User: What is the target?

Model: It is Hfq, an RNA-binding protein from an unclassified Paenibacillus.

User: Here is its sequence: MKHNKPIIQDHFLNQCRKERTLLRIYLKNGVPINGHLTEYDSFTLLILDNGKQHFIYKQAVASIIPVKPIILPPMEILEHGDRQDRFFTQCQAGKIPLTVYLISGKPLIGTISHFDTFTMVLNGKGGQQSFIYKHAVSTISPARKVTIK

And the starting 69-residue minibinder: DDEGTITFVRTPEALKIEDRIYFLLHLWDKGDKTEKNLSEIYRLRRELKPLVNEFTFDFVSKKIDYVIN

The predicted pose of the binder on its target:
């Protein structure tokens, strides 16, 4: 339960809302939506784009790319997490480049800076920050072999 | 897994079940906390298990646990 909390997602979305950061939201089918986040809850996002509102279910979203990176709090290291947690922890600590393939087939490349049970954050080329919902991930492939101890 | 690759096995059938579970979890969160809703969520979870691998099943199970408990 404790490590099941969407701590990173909550911080990311709350800061996007507070700062009115311009977001590029990619749906699972690859369709982009631009705008800033005005409200959200556990299941939904409300995006405003030049007066037009988009009500979006999180389940339909693959990734969110803010124009300016969101500063996130440091993560607690999970020494006794499950196999997936240890995989991400080692990739983060080793700054191992990851290729994340979305179910649309789109690859995202970067190093993982933050993750929680349902989401991950990649830092990519040019300083691009990609906030990714795991529900839209097909495959995660590290550039180097990761040994999980 | 070769070279440490993590794959979430998801067929179109499995994706439909995941979307249905998400919908029922949303209703649960909005107040539809009936035995009928709960039974259907877990029935769908059981239906999902043979269609996916351990990574997908664990992910969906964690989402259910987070919302309901």
């Amino acid at each position: 339960m404790k490590h099941n909390k969407p701590i990173i997602q909550d911080h990311f979305l709350n800061q996007c809302r507070k700062e009115r950061t311009l977001l590029r939201i990619y749906l699972k089918n690859g369709v982009p939506i631009n705008g800033h986040l005005t409200e959200y809850d556990s299941f939904t996002l409300l995006i405003l784009d030049n007066g037009k509102q988009h009500f979006i279910y999180k389940q339909a979203v693959a990734s969110i790319i803010p124009v300016k990176p969101i500063i996130l709090p440091p993560m607690e290291i999970l020494e006794h997490g499950d196999r997936q947690d240890r995989f991400f922890t080692q990739c983060q600590a080793g700054k191992i480049p990851l290729t994340v393939y979305l179910i649309s087939g789109k690859p995202l490349i970067g190093t993982i800076s933050h993750f929680d049970t349902f989401t991950m954050v990649l830092n990519g080329k040019g300083g691009q920050q990609s906030f990714i919902y795991k529900h839209a991930v097909s495959t995660i492939s590290p550039a180097r072999k990761v040994t999980i101890k | 897994d070769d070279e440490g690759t993590i794959t979430f096995v998801r067929t179109p059938e499995a994706l439909k079940i995941e979307d249905r579970i998400y919908f029922l979890l949303h209703l649960w969160d909005k107040g539809d906390k009936t035995e009928k809703n709960l039974s259907e969520i877990y029935r769908l979870r059981r239906e999902l298990k043979p269609l996916v691998n351990e990574f997908t099943f664990d992910f969906v199970s964690k989402k259910i646990d987070y919302v309901i408990n």

Where does it sit?

Model: The binder's strand pairs with the target's strand at Ser138 and Ile140, while its first and third helices cover a surface including the target's Phe43, Tyr57 and Phe118. All structures and binding outcomes here are computed, not measured.

User: Leu25, in the binder's first helix, rests against the target's Phe43. What consequence does L25F have for binding?

Model: Predicted binding becomes much weaker. The new ring still meets Phe43, but the binder's His26 loses that contact, suggesting crowding. The starting design remains the incumbent, the best so far and the base for further changes.

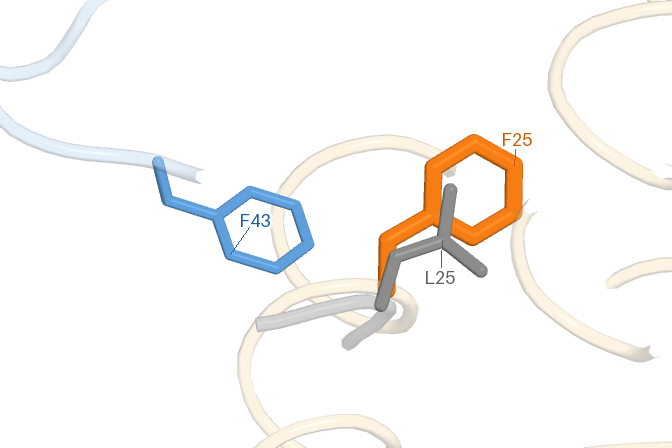
L25F beside the target's Phe43, with the old side chain gray, the new one orange and target residues blue. Only one of the repeated predictions is pictured each time, with dashes for its possible hydrogen bonds; only those that persist from model to model count as bonds in the text.

User: The binder's strand residue Ile6 touches the target's Gln84 and Phe87. Its first-helix Asp19 salt-bridges to Lys28 and hydrogen-bonds to Gln59. What happens in the I6Q, D19N mutant?

Model: Predicted binding falls sharply. Gln6 keeps the strand pairing but loses Gln84, and uncharged Asn19 loses the salt bridge. Either could be responsible.

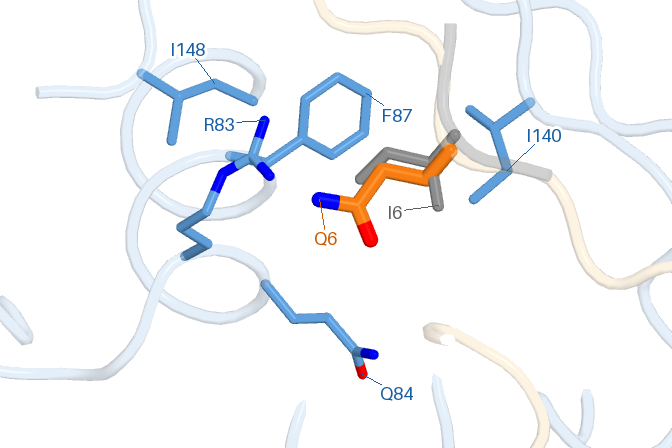
I6Q near the target's Gln84, Phe87 and Ile140.

User: The binder's strand residue Phe8 lies against the target's Val137 and pairs with Ser138. Should I expect F8K to leave binding intact, or change it?

Model: Expect a large change for the worse. Lys8 retains those contacts and hydrogen-bonds to the target's Lys134 backbone, but the binder's Arg10 loses its packing against His135. A flexible, charged chain probably replaces the ring poorly.

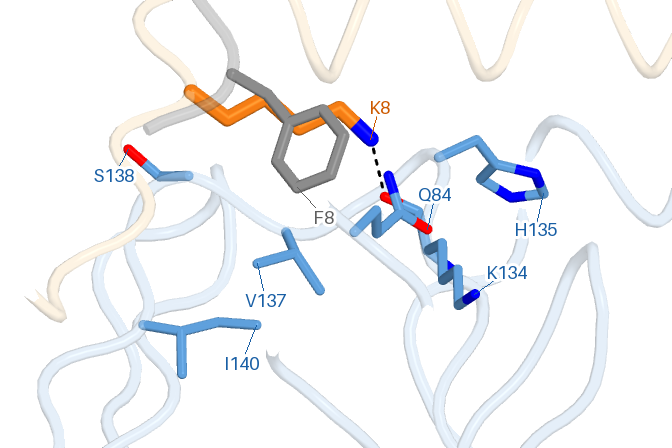
F8K near the target's Lys134, Val137 and Ser138.

User: The binder's Asp19 engages the target's Lys28 and Gln59, and its third-helix Lys63 leans on Phe118. What do D19Q and K63M do together?

Model: Modelled binding becomes weaker. Gln19 has no lasting target contact, while Met63 still reaches Phe118. The lost polar interactions are a plausible cause, though this mutant cannot separate the changes.

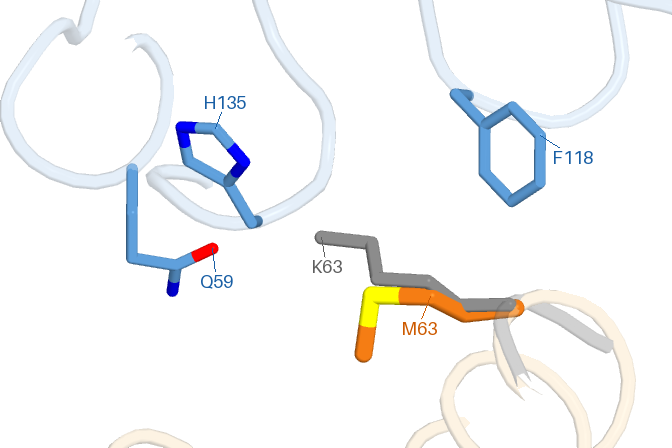
K63M, from the double mutant, near the target's Phe118 and His135.

User: What happens with K63M alone, at that same Phe118 contact?

Model: Predicted binding stays about level, so the incumbent stands. Methionine apparently packs on Phe118 as adequately as lysine's hydrocarbon stem. That points to D19Q as the previous mutant's problem.

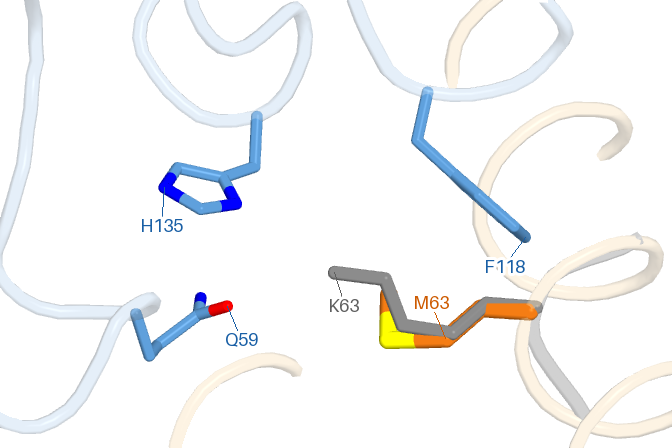
K63M alone near the target's Phe118 and His135.

User: The binder's Phe8 touches the target's Val137, and its third-helix Tyr66 spans Asn4, Lys5, Pro6 and Phe118. Should I expect F8M with Y66K to leave binding intact?

Model: No, predicted binding gets far worse. Met8 loses Val137 and Lys66 keeps only Phe118. Removing either ring could explain it.

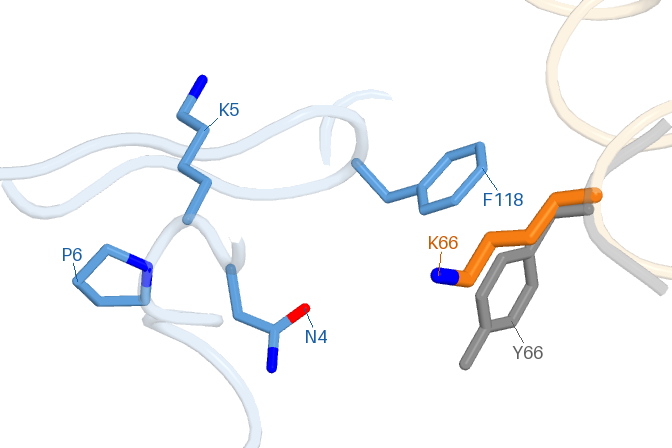
Y66K near the target's Asn4, Lys5, Pro6 and Phe118.

User: The binder's loop residue Arg10 touches the target's His135 and hydrogen-bonds to the Val137 backbone. Its third-helix Val67 meets Phe43. What follows from R10L with V67I?

Model: Predicted binding becomes much weaker, and the binder has no reliable placement. Leucine's side chain cannot donate hydrogen bonds, and isoleucine adds bulk, but neither explanation can be checked.

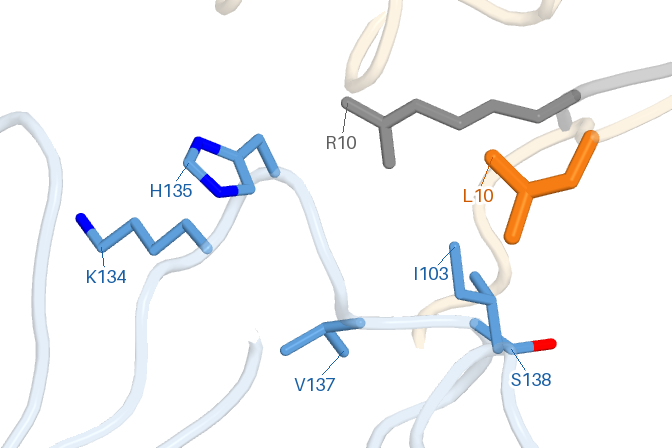
R10L near the target's His135 and Val137.

User: What happens when F8I replaces the binder's ring beside the target's Val137?

Model: Binding likely goes down steeply. Ile8 keeps the backbone pairing but packs against Ser138 instead of Val137. Being hydrophobic seems insufficient without phenylalanine's size and flat shape.

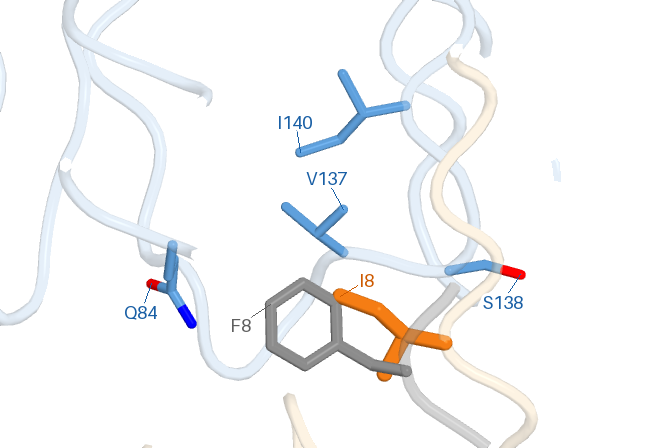
F8I near the target's Val137, Ser138 and Ile140.

User: Phe59, in the binder's third helix, nestles against the target's Phe118, Lys134 and His135. Should I expect F59W to alter binding?

Model: Yes, for the worse in the predictions. Trp59 keeps those partners and some packing appears elsewhere, but the binder's Arg10 loses its hydrogen bond to Val137. The larger ring may disturb that arrangement.

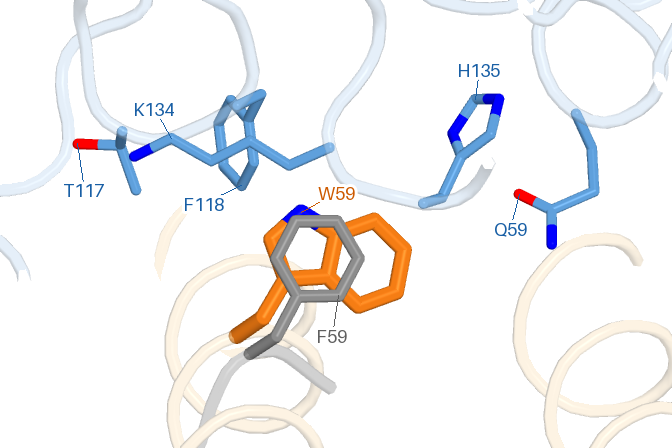
F59W near the target's Phe118, Lys134 and His135.

User: Thr5, just before the binder's strand, only grazes the target's Thr139 through Pro142. What consequence does T5V have?

Model: Predicted binding becomes stronger, and this mutant becomes the incumbent. Val5 makes the same faint contacts, so they don't explain the gain. Perhaps trading a hydroxyl for a methyl suits the strand's edge.

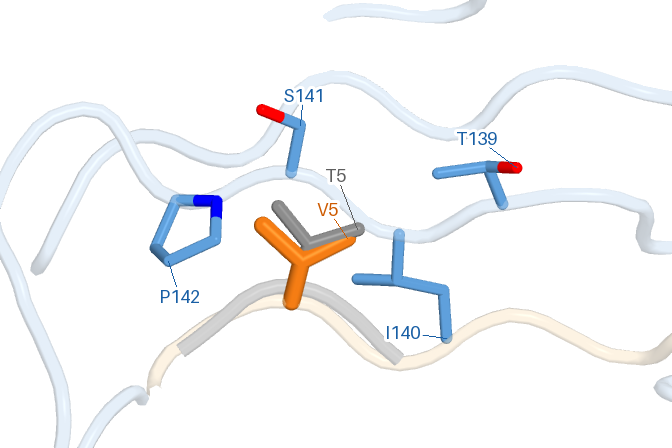
T5V beside the target's Thr139, Ile140, Ser141 and Pro142.

User: The binder's Ile6 touches the target's Phe87 and pairs with Ile140, while Phe8 touches Val137. What happens in the I6P, F8I mutant?

Model: Predicted binding drops heavily. Both packing contacts survive, but the backbone bond to Ile140 disappears, consistent with proline lacking an amide hydrogen. F8I was already damaging alone, so proline's share is uncertain.

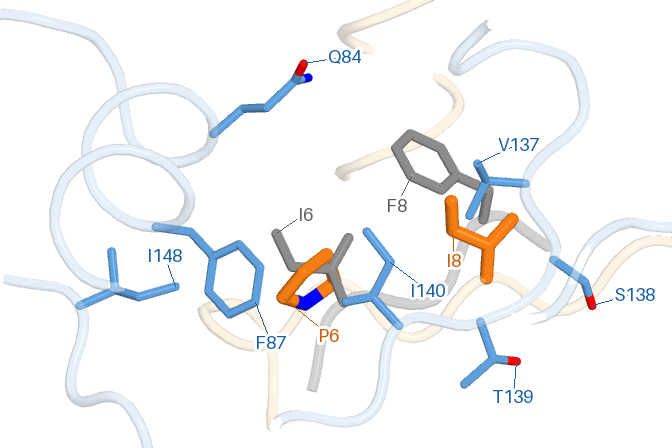
I6P and F8I near the target's Phe87, Val137, Ser138 and Ile140.

User: The binder's Tyr66 covers the target's Asn4, Lys5, Pro6 and Phe118. Should I expect Y66L to preserve binding?

Model: No, expect it to worsen greatly. Leu66 loses Asn4 while keeping the others. Like lysine, it probably covers this patch less fully than tyrosine's broad ring.

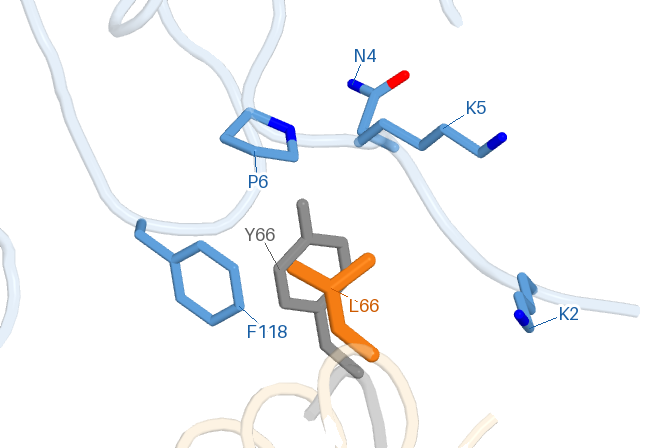
Y66L near the target's Asn4, Lys5, Pro6 and Phe118.

User: The binder's loop residue Val9 has no stable target contact, and its third-helix Phe55 just brushes the target's Gln84. What do V9D and F55E do to binding?

Model: Predicted binding becomes stronger, and both join T5V in the incumbent. Glu55 salt-bridges to the target's Arg83 and hydrogen-bonds to Gln84, and the binder's Arg10 gains packing against Ile103. Asp9 still lacks a steady partner. An acid suits that polar patch, but neither change is tested alone.

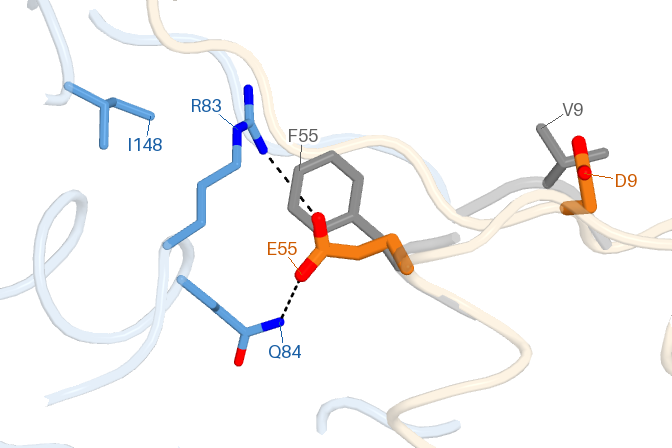
F55E and V9D, with the target's Arg83 and Gln84.

User: The binder's Ile6 now touches the target's Gln84, Phe87 and Ile140. Its Arg10 touches Ile103, His135 and Ser138, and hydrogen-bonds to the backbone of Lys134, His135 and Val137. What happens with I6L and R10F?

Model: Binding likely goes far down. Leu6 keeps its contacts and adds the target's Phe88, whereas Phe10 retains only packing against His135. Losing arginine's hydrogen bonds is the likelier cause, though unproven.

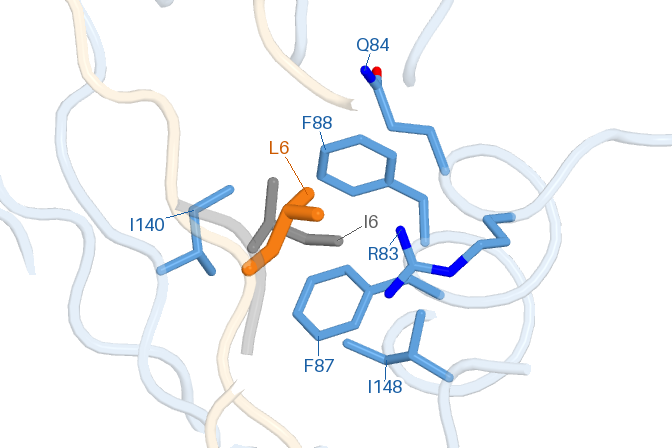
I6L near the target's Gln84, Phe87, Phe88 and Ile140.

User: Pro50, in the binder's second helix, makes no persistent target contact. Should I expect P50K to leave binding intact, or change it?

Model: Change it, for the better in the predictions, so it enters the incumbent. The contacts don't explain this: Lys50 has no steady partner either, and the binder's Lys62 now approaches the target's like-charged Lys2. Removing proline may steady the helix.

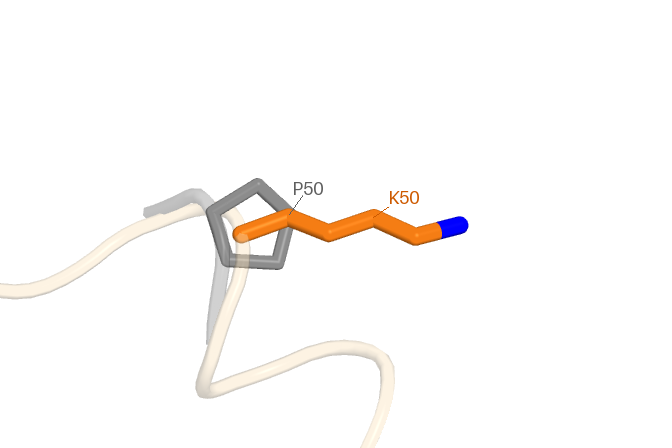
P50K, with no target residue near enough to draw.

User: What consequence does F8N have, where the binder's ring meets the target's Val137?

Model: Predicted binding becomes much weaker. Asn8 keeps the strand pairing and hydrogen-bonds to Val137's backbone but no longer packs against it. The binder's Asp2 also loses the target's Arg83 and Ile148. Again, the ring seems hard to replace.

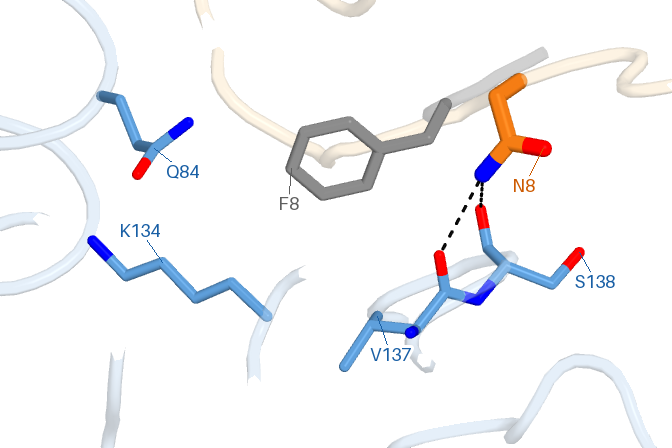
F8N near the target's Val137 and Ser138.

User: Which design is best overall?

Model: The incumbent carrying T5V, V9D, F55E and P50K. Its predicted binding is far better than the starting design's, and its interface is confidently modelled.

Its sequence is: DDEGVITFDRTPEALKIEDRIYFLLHLWDKGDKTEKNLSEIYRLRRELKKLVNEETFDFVSKKIDYVIN

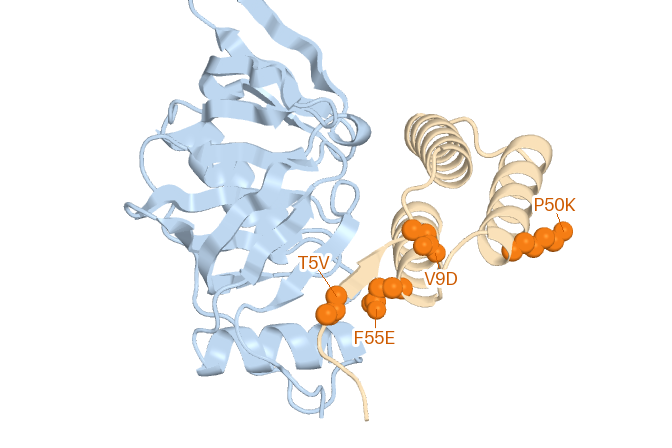
The final complex, with the target pale blue, the binder pale orange and side chains differing from the start as orange spheres.

User: So what does this target want from a binder?

Model: The predictions favor a strand paired with the target's Ser138 and Ile140, carrying phenylalanine at binder position 8 against Val137. They also favor keeping Ile6 by the target's Phe87 and Arg10 as a donor to its backbone, though those positions are only changed in combination.

On the binder's helices, they favor Leu25 against the target's Phe43, Phe59 and Tyr66 around Phe118, and acids facing positive charges: Asp19 at Lys28 and probably Glu55 at Arg83. Binder position 63 accepts lysine or methionine. At the margins, valine is preferred over threonine at 5, and lysine over proline at 50.

They disfavor larger rings at binder positions 25 and 59, nonaromatic replacements at 8 and 66, and probably neutralizing Asp19, putting proline in the strand or making position 10 hydrophobic.